# Fitting an antibody to a glutaredoxin domain-containing protein

The surface this antibody Fv covers has a helical stretch, rich in lysine and arginine and carrying a tryptophan, beside strands and loops that offer hydrophobic side chains and backbone groups. It belongs to a glutaredoxin domain-containing protein from Bacilli.

Target sequence: MKTHAVLYTKPNCPACKMTTKWFDRLGYPYQNTYYGNADKSNTIDVSAEDKRKREWSQHKVERLKAKYHIQQLPLVKIVDDEGNLIEYWSGFRPNKINQYAN

Starting binder: VH: QVQLVQSGAEVKKPGASVKVSCKGSGYIFRLFHIHWVRQAPGQRLEWIGEILPVNGVIKYNQKFKGRVTLTVDISASTAYMELSSLRSEDTAVYYCARESVLGYQDIIGIWGQGTLVTVSS VL: DVVMTQSPLSLPVTPGEPASISCRSSQSLPSYGGIGDLNWYLQKPGQSPQLLIYGISNRFSGVPDRFSGSGSGTDFTLKISRVEAEDVGVYYCMQDYADPDTFGQGTKVEIK

Modelled complex:
């Protein structure tokens, strides 16, 4: 059964960076949904459009955490070729990654 | 094939309760949000709530909070919606729906066949 | 609640002609990279709704490319470049940005 990962990440997230690096190193296919403006410490709104991007990104991260009852990103989903979800977890979980990429 | 199969039509009197079932097959039931949506005759679709079976996290449309209860039976791969204190305005087709995994966000994508609930005196 | 308002509510079309459906939200729906929380569903006669467009402009699997979505802020549009007989039904927009999720009134597309 062929599978791939669907990742949900944000900036200033060490677990997100480690997770993408681990998948990259192991050559395992993934899609990354990156909430680039979710980091409230690095965002300066220079335009109304930038403010809307930040609000959307922050909202999506908060909504995702609530929907899956998780405290941190990344959210990692393992999906088969038919789009069925096999497993999900949050955070950097190298033992989980190795189960699918090895 | 992914399928959601709902229980049959119901006729109820005002003040009663109804419990609609939604059996999922062809996927790992506990991992997918199930939504409930209704459609009264000639009216728009109306979102009722959602539940994630694996952790039991529920979100209700506040309009229905206090009258609606969402539950699951994971061993039977079945979700339930119970609506109490029925009124004639609750006459509608009730749908369950599963989220589809998409690259950006999970969206309601797979729907059951619908269950007609009729509330009449 | 975010109110979604569609126009027209009834859209008789001649096969092969284009069709356009407007959806307006009572508050702005923020977006990022042209992607937002605005989706379109089609309910064919006697059937359950089916997902057509998600994230403003992304066609769901198996949806023909004659369907396209666009818009931002409060104004969104679904276009059918050439209507076919199997396209008849009621089209709904839906927002899933703010709680609760809300749908438009529907636009009934029918062959005249």
């Amino acid at each position: 059964m062929k599978t791939h990962a669907v990742l949900y990440t944000k900036p200033n997230c060490p677990a997100c960076k480690m997770t993408t690096k681990w998948f990259d190193r192991l050559g395992y296919p993934y899609q990354n949904t990156y909430y680039g403006n979710a980091d409230k410490s690095n965002t300066i709104d220079v335009s109304a459009e930038d403010k809307r991007k930040r609000e959307w990104s922050q909202h999506k991260v908060e909504r995702l955490k609530a929907k899956y009852h998780i405290q941190q990103l990344p959210l990692v989903k393992i999906v088969d070729d038919e789009g069925n979800l096999i497993e999900y977890w949050s955070g950097f979980r190298p033992n989980k990654i190795n189960q699918y990429a090895n | 094939q992914v399928q959601l199969v709902q229980s049959g039509a119901e006729v109820k009197k005002p003040g009663a309760s109804v419990k609609v079932s939604c059996k999922g097959s062809g996927y790992i039931f506990r991992l997918f949000h199930i939504h409930w949506v209704r459609q009264a005759p000639g009216q728009r679709l109306e979102w009722i709530g959602e539940i994630l079976p694996v952790n039991g996290v529920i979100k209700y449309n506040q309009k229905f909070k206090g009258r609606v209860t969402l539950t699951v039976d994971i061993s039977a791969s079945t979700a339930y919606m119970e609506l109490s204190s029925l009124r004639s305005e609750d006459t509608a087709v009730y749908y369950c729906a599963r989220e589809s995994v998409l690259g950006y966000q999970d969206i309601i994508g797979i729907w059951g066949q619908g269950t007609l609930v009729t509330v009449s005196s | 609640d975010v109110v979604m308002t569609q126009s027209p509510l009834s859209l008789p079309v001649t096969p092969g002609e284009p069709a356009s459906i407007s959806c307006r939200s009572s508050q702005s729906l923020p977006s990022y990279g042209g992607i937002g929380d605005l989706n379109w569903y089609l309910q064919k006669p006697g059937q359950s709704p089916q997902l057509l467009i998600y994230g403003i402009s992304n066609r769901f699997s198996g949806v023909p490319d004659r369907f396209s979505g666009s818009g931002s802020g409060t104004d969104f549009t679904l276009k059918i470049s050439r209507v076919e007989a199997e396209d008849v039904g009621v089209y709904y927009c839906m927002q899933d940005y703010a709680d609760p999720d809300t749908f438009g009134q529907g636009t009934k597309v029918e062959i005249k």

HC and LC mark the binder's heavy and light chains, each numbered sequentially. All structures here are predicted, and every binding outcome is inferred from them rather than measured.

## Round 1: LC D101->A

Problem: LC D101, in CDR-L3, forms a salt bridge with target R63. What happens when alanine replaces it?

Solution: The change is predicted to destabilize the complex, so the starting design stays. The alanine cannot be placed reliably in the model, leaving the lost charge pair a plausible but uncertain explanation.

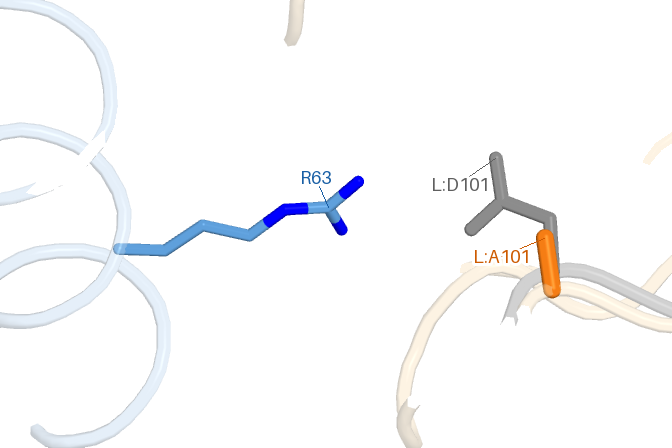
LC D101->A beside target R63, with the old side chain gray, the new one orange and the target blue. In every panel, a dashed line is a polar contact in that particular model; some don't hold up in repeat predictions, and the text doesn't count them.

## Round 2: HC V101->L

Problem: HC V101, in CDR-H3, grazes target V6, V79, G83 and L85. How does the longer leucine fare?

Solution: Predicted stability is about the same, and valine stays. Leucine rests against target L85, but that contact apparently adds little.

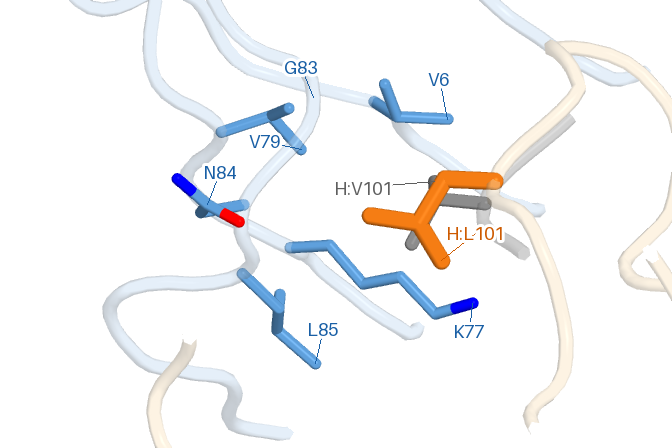
HC V101->L among target V6, V79, G83 and L85.

## Round 3: HC Y104->F

Problem: HC Y104, in CDR-H3, lies against target W56. Does removing its hydroxyl matter?

Solution: The complex is predicted to be about as stable, so tyrosine remains. Phenylalanine contacts target T33 instead, suggesting an even trade of packing partners.

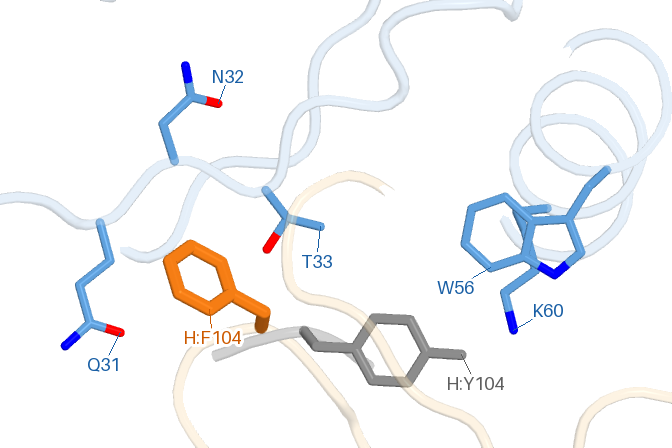
HC Y104->F with target T33, W56 and K60.

## Round 4: HC E99->D/HC Q105->L

Problem: In CDR-H3, HC E99 forms a salt bridge with target K67, while HC Q105 brushes target K60. What follows from shortening the acid and making the glutamine hydrophobic?

Solution: Together they are predicted to destabilize the complex, and both are dropped. Aspartate keeps the bridge, and leucine still skims K60. HC N55 gains a hydrogen bond to target Y88, while LC P30 loses its packing against target W56. That loss may contribute, but neither change can be singled out.

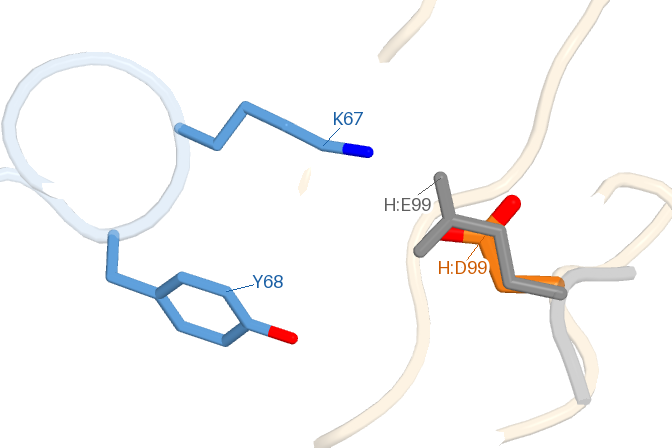
HC E99->D with target K67 and Y68.

## Round 5: LC A98->E

Problem: LC A98, in CDR-L3, just reaches target R63. What does a negative charge do here?

Solution: It leaves predicted stability essentially unchanged and is not kept. Glutamate only grazes target H59 and R63, with no salt bridge. Mere proximity to an opposite charge seems insufficient.

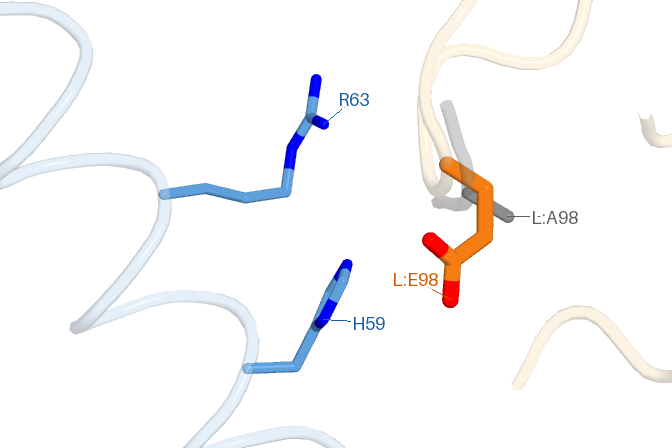
LC A98->E near target H59 and R63.

## Round 6: HC Y104->G

Problem: The ring of HC Y104 leans on target W56. What if the whole side chain goes?

Solution: Glycine is predicted to stabilize the complex greatly, giving a new best design so far. Its backbone hydrogen-bonds to target Y8. HC D106 now packs against target K67, LC I35 meets target T33, and LC Y32 hydrogen-bonds to target E49, although LC D37 loses its bond to W56. A bulky ring, whether tyrosine or phenylalanine, probably keeps the loop from settling against the target's strands.

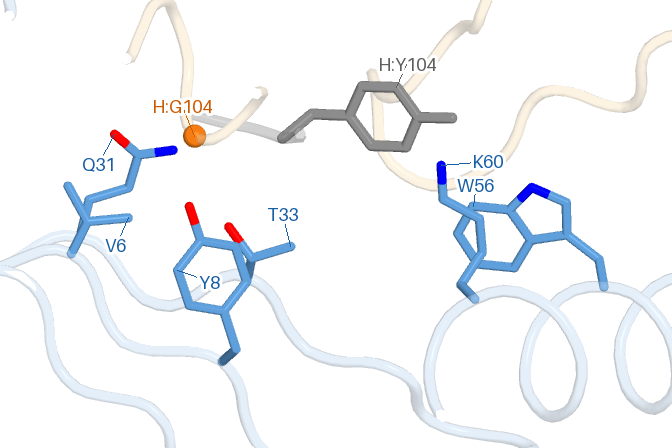
HC Y104->G with target Y8, T33 and W56.

## Round 7: HC G104->A/LC Y32->F

Problem: HC G104 bonds through its backbone to target Y8. LC Y32, in CDR-L1, lies along target E49, R52, K53 and W56 and hydrogen-bonds to E49. What comes of adding a methyl to the first and removing the second's hydroxyl?

Solution: No clear shift in stability is predicted, so the round 6 design stands. Alanine keeps the Y8 bond and contacts target T33, which LC I35 releases. Phenylalanine preserves the packing without the E49 bond. Both changes look tolerable, though their effects could offset each other.

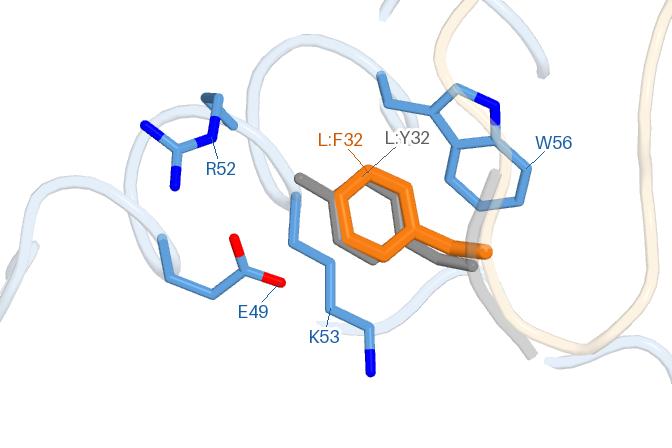
LC Y32->F with target E49, R52, K53 and W56.

## Round 8: HC G103->K/LC Y32->D

Problem: HC G103, in CDR-H3, grazes target Q31, and LC Y32 covers target E49, R52, K53 and W56. How do charged replacements fare?

Solution: The pair is predicted to destabilize the complex severely and is discarded. Lysine only brushes target Q31 and T33. Aspartate hydrogen-bonds to target N37 and still touches K53 and W56, but gives up E49 and R52. Among other shifts, HC D106 replaces HC E50 in a salt bridge with target K67. Losing the ring may be costly, as may restricting the glycine's backbone; this round cannot separate them.

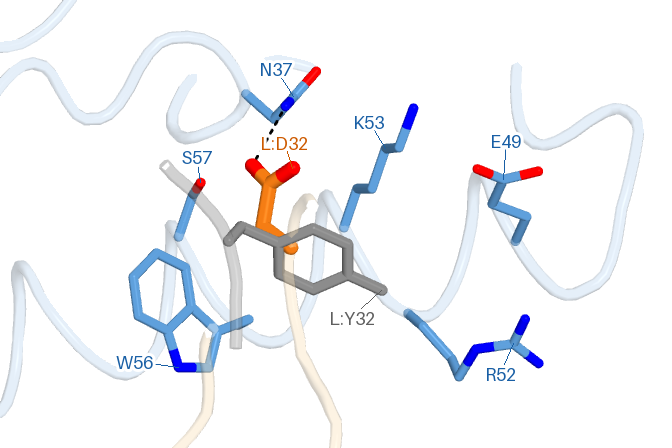
LC Y32->D with target N37, E49, R52, K53 and W56.

## Round 9: HC D106->Y

Problem: HC D106, in CDR-H3, touches target K67, hydrogen-bonds to target Y68 and forms a salt bridge with target K77. What does an aromatic ring do in its place?

Solution: A large destabilization is predicted, so aspartate stays. Tyrosine packs among target Y8, L64, K67 and Y68 but loses the acid's polar bonds. HC E99 trades its K67 bridge for a hydrogen bond to Y68, and the backbone bonds from HC G104 to Y8 and LC Y97 to target R63 disappear. The site likely needs a compact negative group between its lysines.

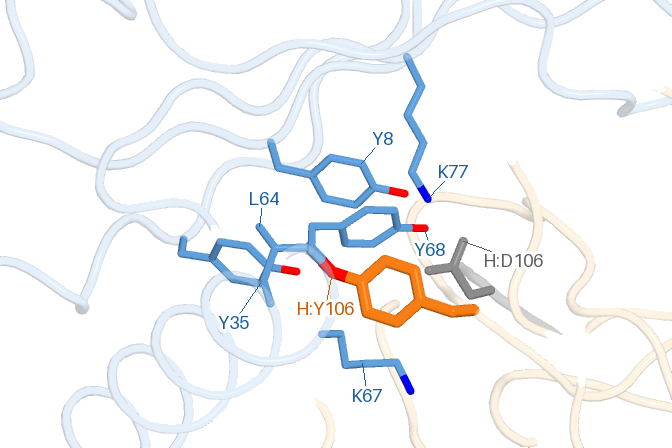
HC D106->Y among target Y8, L64, K67, Y68 and K77.

## Round 10: HC L31->I/LC Y97->A

Problem: HC L31, in CDR-H1, contacts target L85, I86 and Y88. LC Y97, in CDR-L3, rests on target W56 and H59, with its backbone bonded to target H59 and R63. What results from moving the leucine's branch and removing the tyrosine's ring?

Solution: These changes are predicted to destabilize the complex strongly, and neither is kept. Isoleucine retains its contacts and adds target E87, whereas alanine holds only the R63 bond. LC P30 and LC D37 gain helix contacts, but LC Y32 loses its bond to target E49. The missing ring is the likelier cause, though this pair alone cannot establish that.

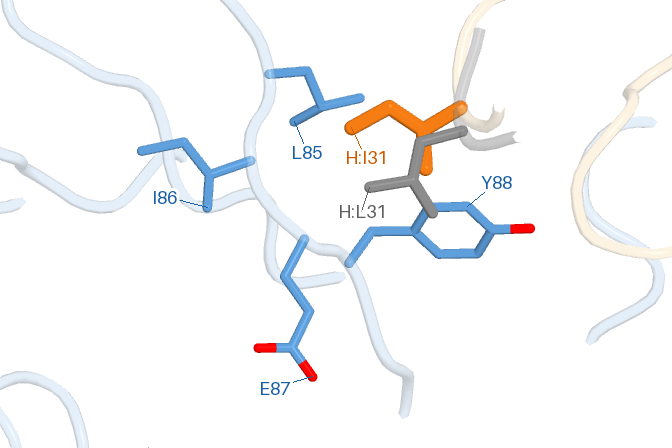
HC L31->I with target L85, I86, E87 and Y88.

## Round 11: HC N55->V/HC E99->D

Problem: HC N55, in CDR-H2, hydrogen-bonds to the backbone of target Y68, and HC E99 pairs with target K67. What do a hydrophobic valine and a shorter acid bring?

Solution: The combination is predicted to stabilize the complex and becomes the best design so far. Valine only skims target Y68, H69 and Y88, while aspartate keeps the salt bridge. HC G104 gains a backbone bond to target T33, and HC D106 packs against Y68, perhaps reflecting a better-seated CDR-H3. HC E99->D also appears in round 4's unfavorable pair, and neither change earns credit alone.

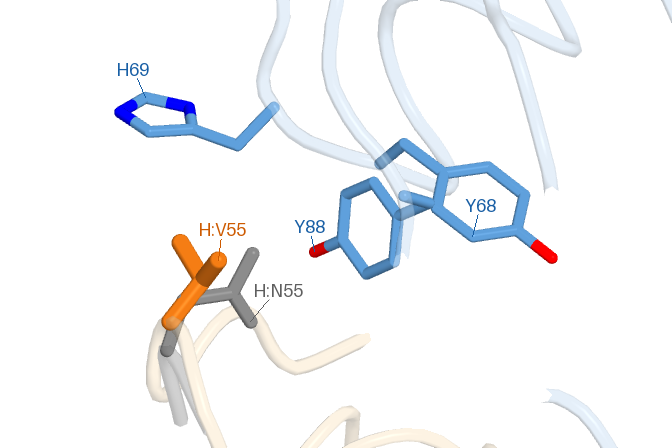
HC N55->V near target Y68, H69 and Y88.

## Round 12: LC D99->E

Problem: LC D99, in CDR-L3, forms a salt bridge with target R63. Does the acid's length matter?

Solution: Predicted stability hardly moves, and aspartate remains. Glutamate makes only glancing contact with R63, while HC K59 now meets target A66. Either the bridge contributes little or the new contact compensates.

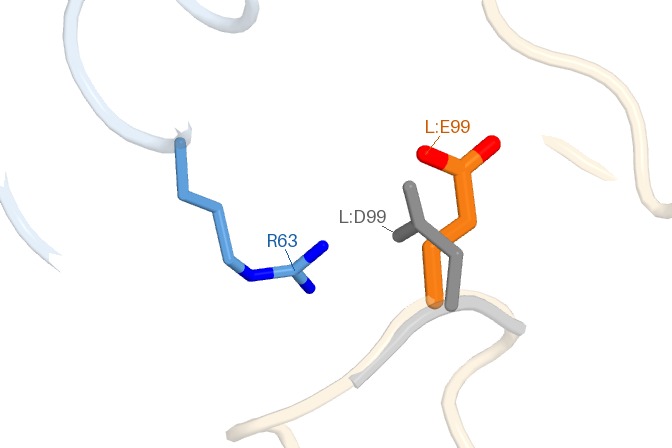
LC D99->E beside target R63.

## Round 13: HC F32->H

Problem: HC F32, in CDR-H1, sits against target loop residues N84 and L85. How does a smaller, polar ring compare?

Solution: Histidine is predicted to stabilize the complex and joins the best design so far. It keeps the packing and hydrogen-bonds to the L85 backbone. HC S100 meets target G83, while HC V101 contacts target K77 and bonds backbone to backbone with G83, although HC G104 loses its bond to target T33. A ring that also hydrogen-bonds probably suits this loop's accessible backbone.

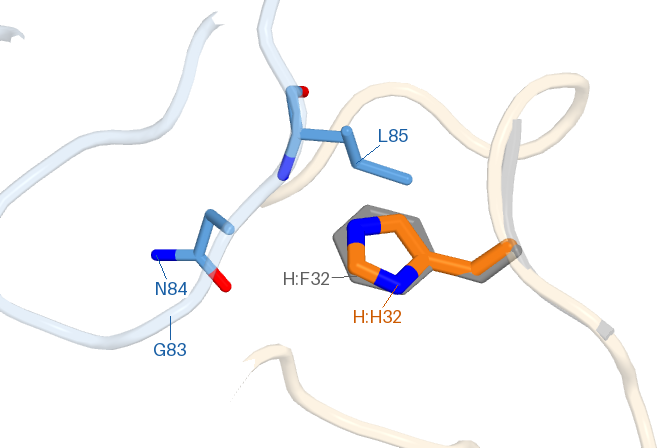
HC F32->H with target G83, N84 and L85.

## Round 14: HC G56->R

Problem: HC G56, in CDR-H2, has no lasting contact with the target. What does a long, positive side chain do?

Solution: The change is predicted to be neutral and is left behind. Arginine finds no consistent partner either, presumably because it lies outside the interface.

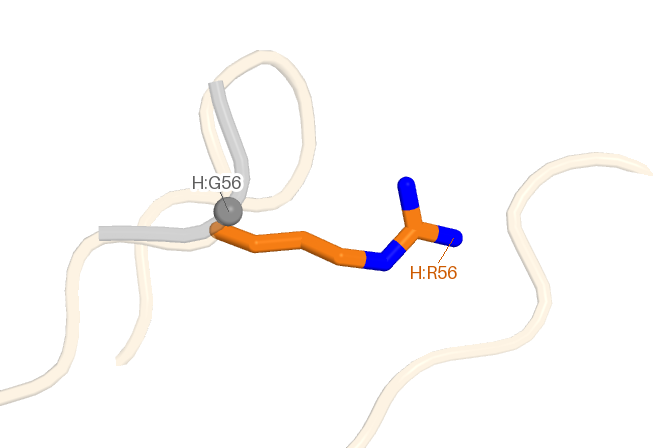
HC G56->R, with no target residue near enough to draw.

## Round 15: LC D99->N

Problem: LC D99 pairs with target R63. What happens if its shape stays but its charge goes?

Solution: The modelled complex is about equally stable, so aspartate stays. Asparagine scarcely reaches R63, LC Y97 loses its backbone bond to that arginine, and LC Y32 gains contact with target R52. Alongside round 12, this suggests that this particular bridge is dispensable.

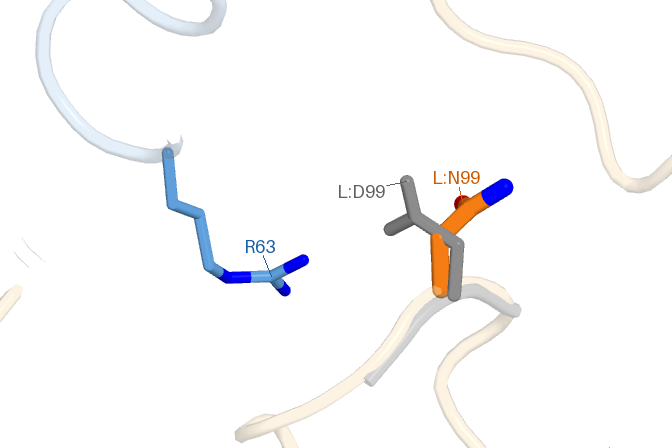
LC D99->N beside target R63.

## Round 16: HC L31->I

Problem: HC L31 nestles against target L85, I86 and Y88. What does isoleucine do on its own?

Solution: It is predicted neither to stabilize nor to destabilize the complex appreciably, and leucine remains. Isoleucine keeps the same partners, though HC V101 loses its packing against target G83. This points to LC Y97->A as round 10's problem, with the caveat that the surrounding design now differs.

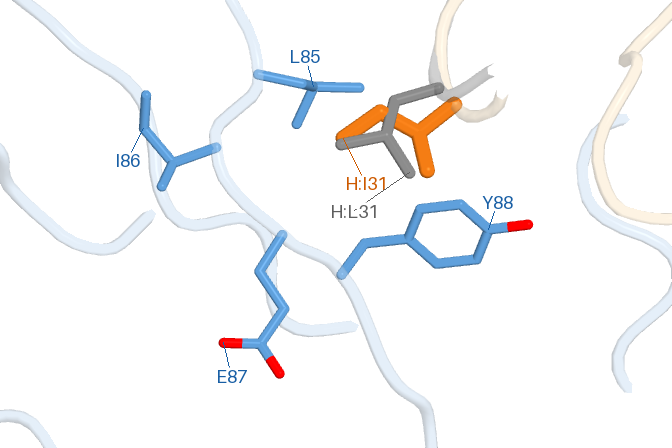
HC L31->I beside target L85, I86, E87 and Y88.

## The design with HC F32->H/HC N55->V/HC E99->D/HC Y104->G

The overall best design comes from round 13 and is predicted to form a far more stable complex than the start.

Final binder: VH: QVQLVQSGAEVKKPGASVKVSCKGSGYIFRLHHIHWVRQAPGQRLEWIGEILPVVGVIKYNQKFKGRVTLTVDISASTAYMELSSLRSEDTAVYYCARDSVLGGQDIIGIWGQGTLVTVSS VL: DVVMTQSPLSLPVTPGEPASISCRSSQSLPSYGGIGDLNWYLQKPGQSPQLLIYGISNRFSGVPDRFSGSGSGTDFTLKISRVEAEDVGVYYCMQDYADPDTFGQGTKVEIK

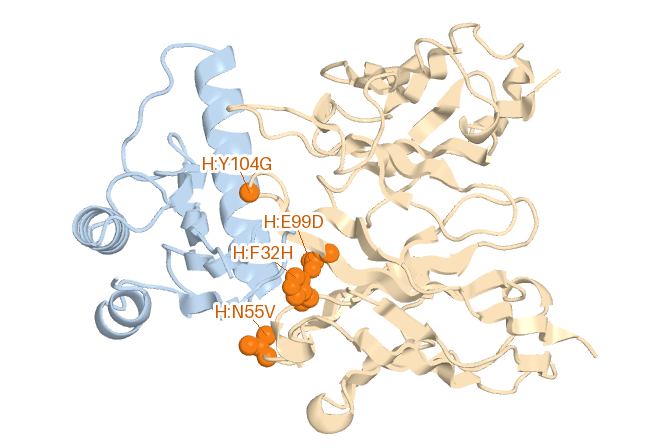
The whole final complex, with the target pale blue, the binder pale orange and side chains that differ from the start as orange spheres.

## What this target wants

Along the target's helical face, the predictions favor aromatic rings at LC 32 and LC 97, both against target W56. Acids meet the target's lysines: LC D37 pairs with K60, HC E50 and HC D99 with K67, and HC D106 with K77. Near target R63, charge appears optional at LC 98 and LC 99. LC D101 seems worth retaining, although its bridge is not among the final contacts.

Toward the strands and loops, the predictions favor a very small residue at HC 104, whose backbone can reach target Y8, and histidine at HC 32 for the backbone of target L85. Either leucine or isoleucine serves at HC 31, while HC V55 and HC D99 are supported only as a pair.

They argue against bulky rings at HC 104 or HC 106 and, on evidence from paired changes, against removing the rings at LC 32 or LC 97.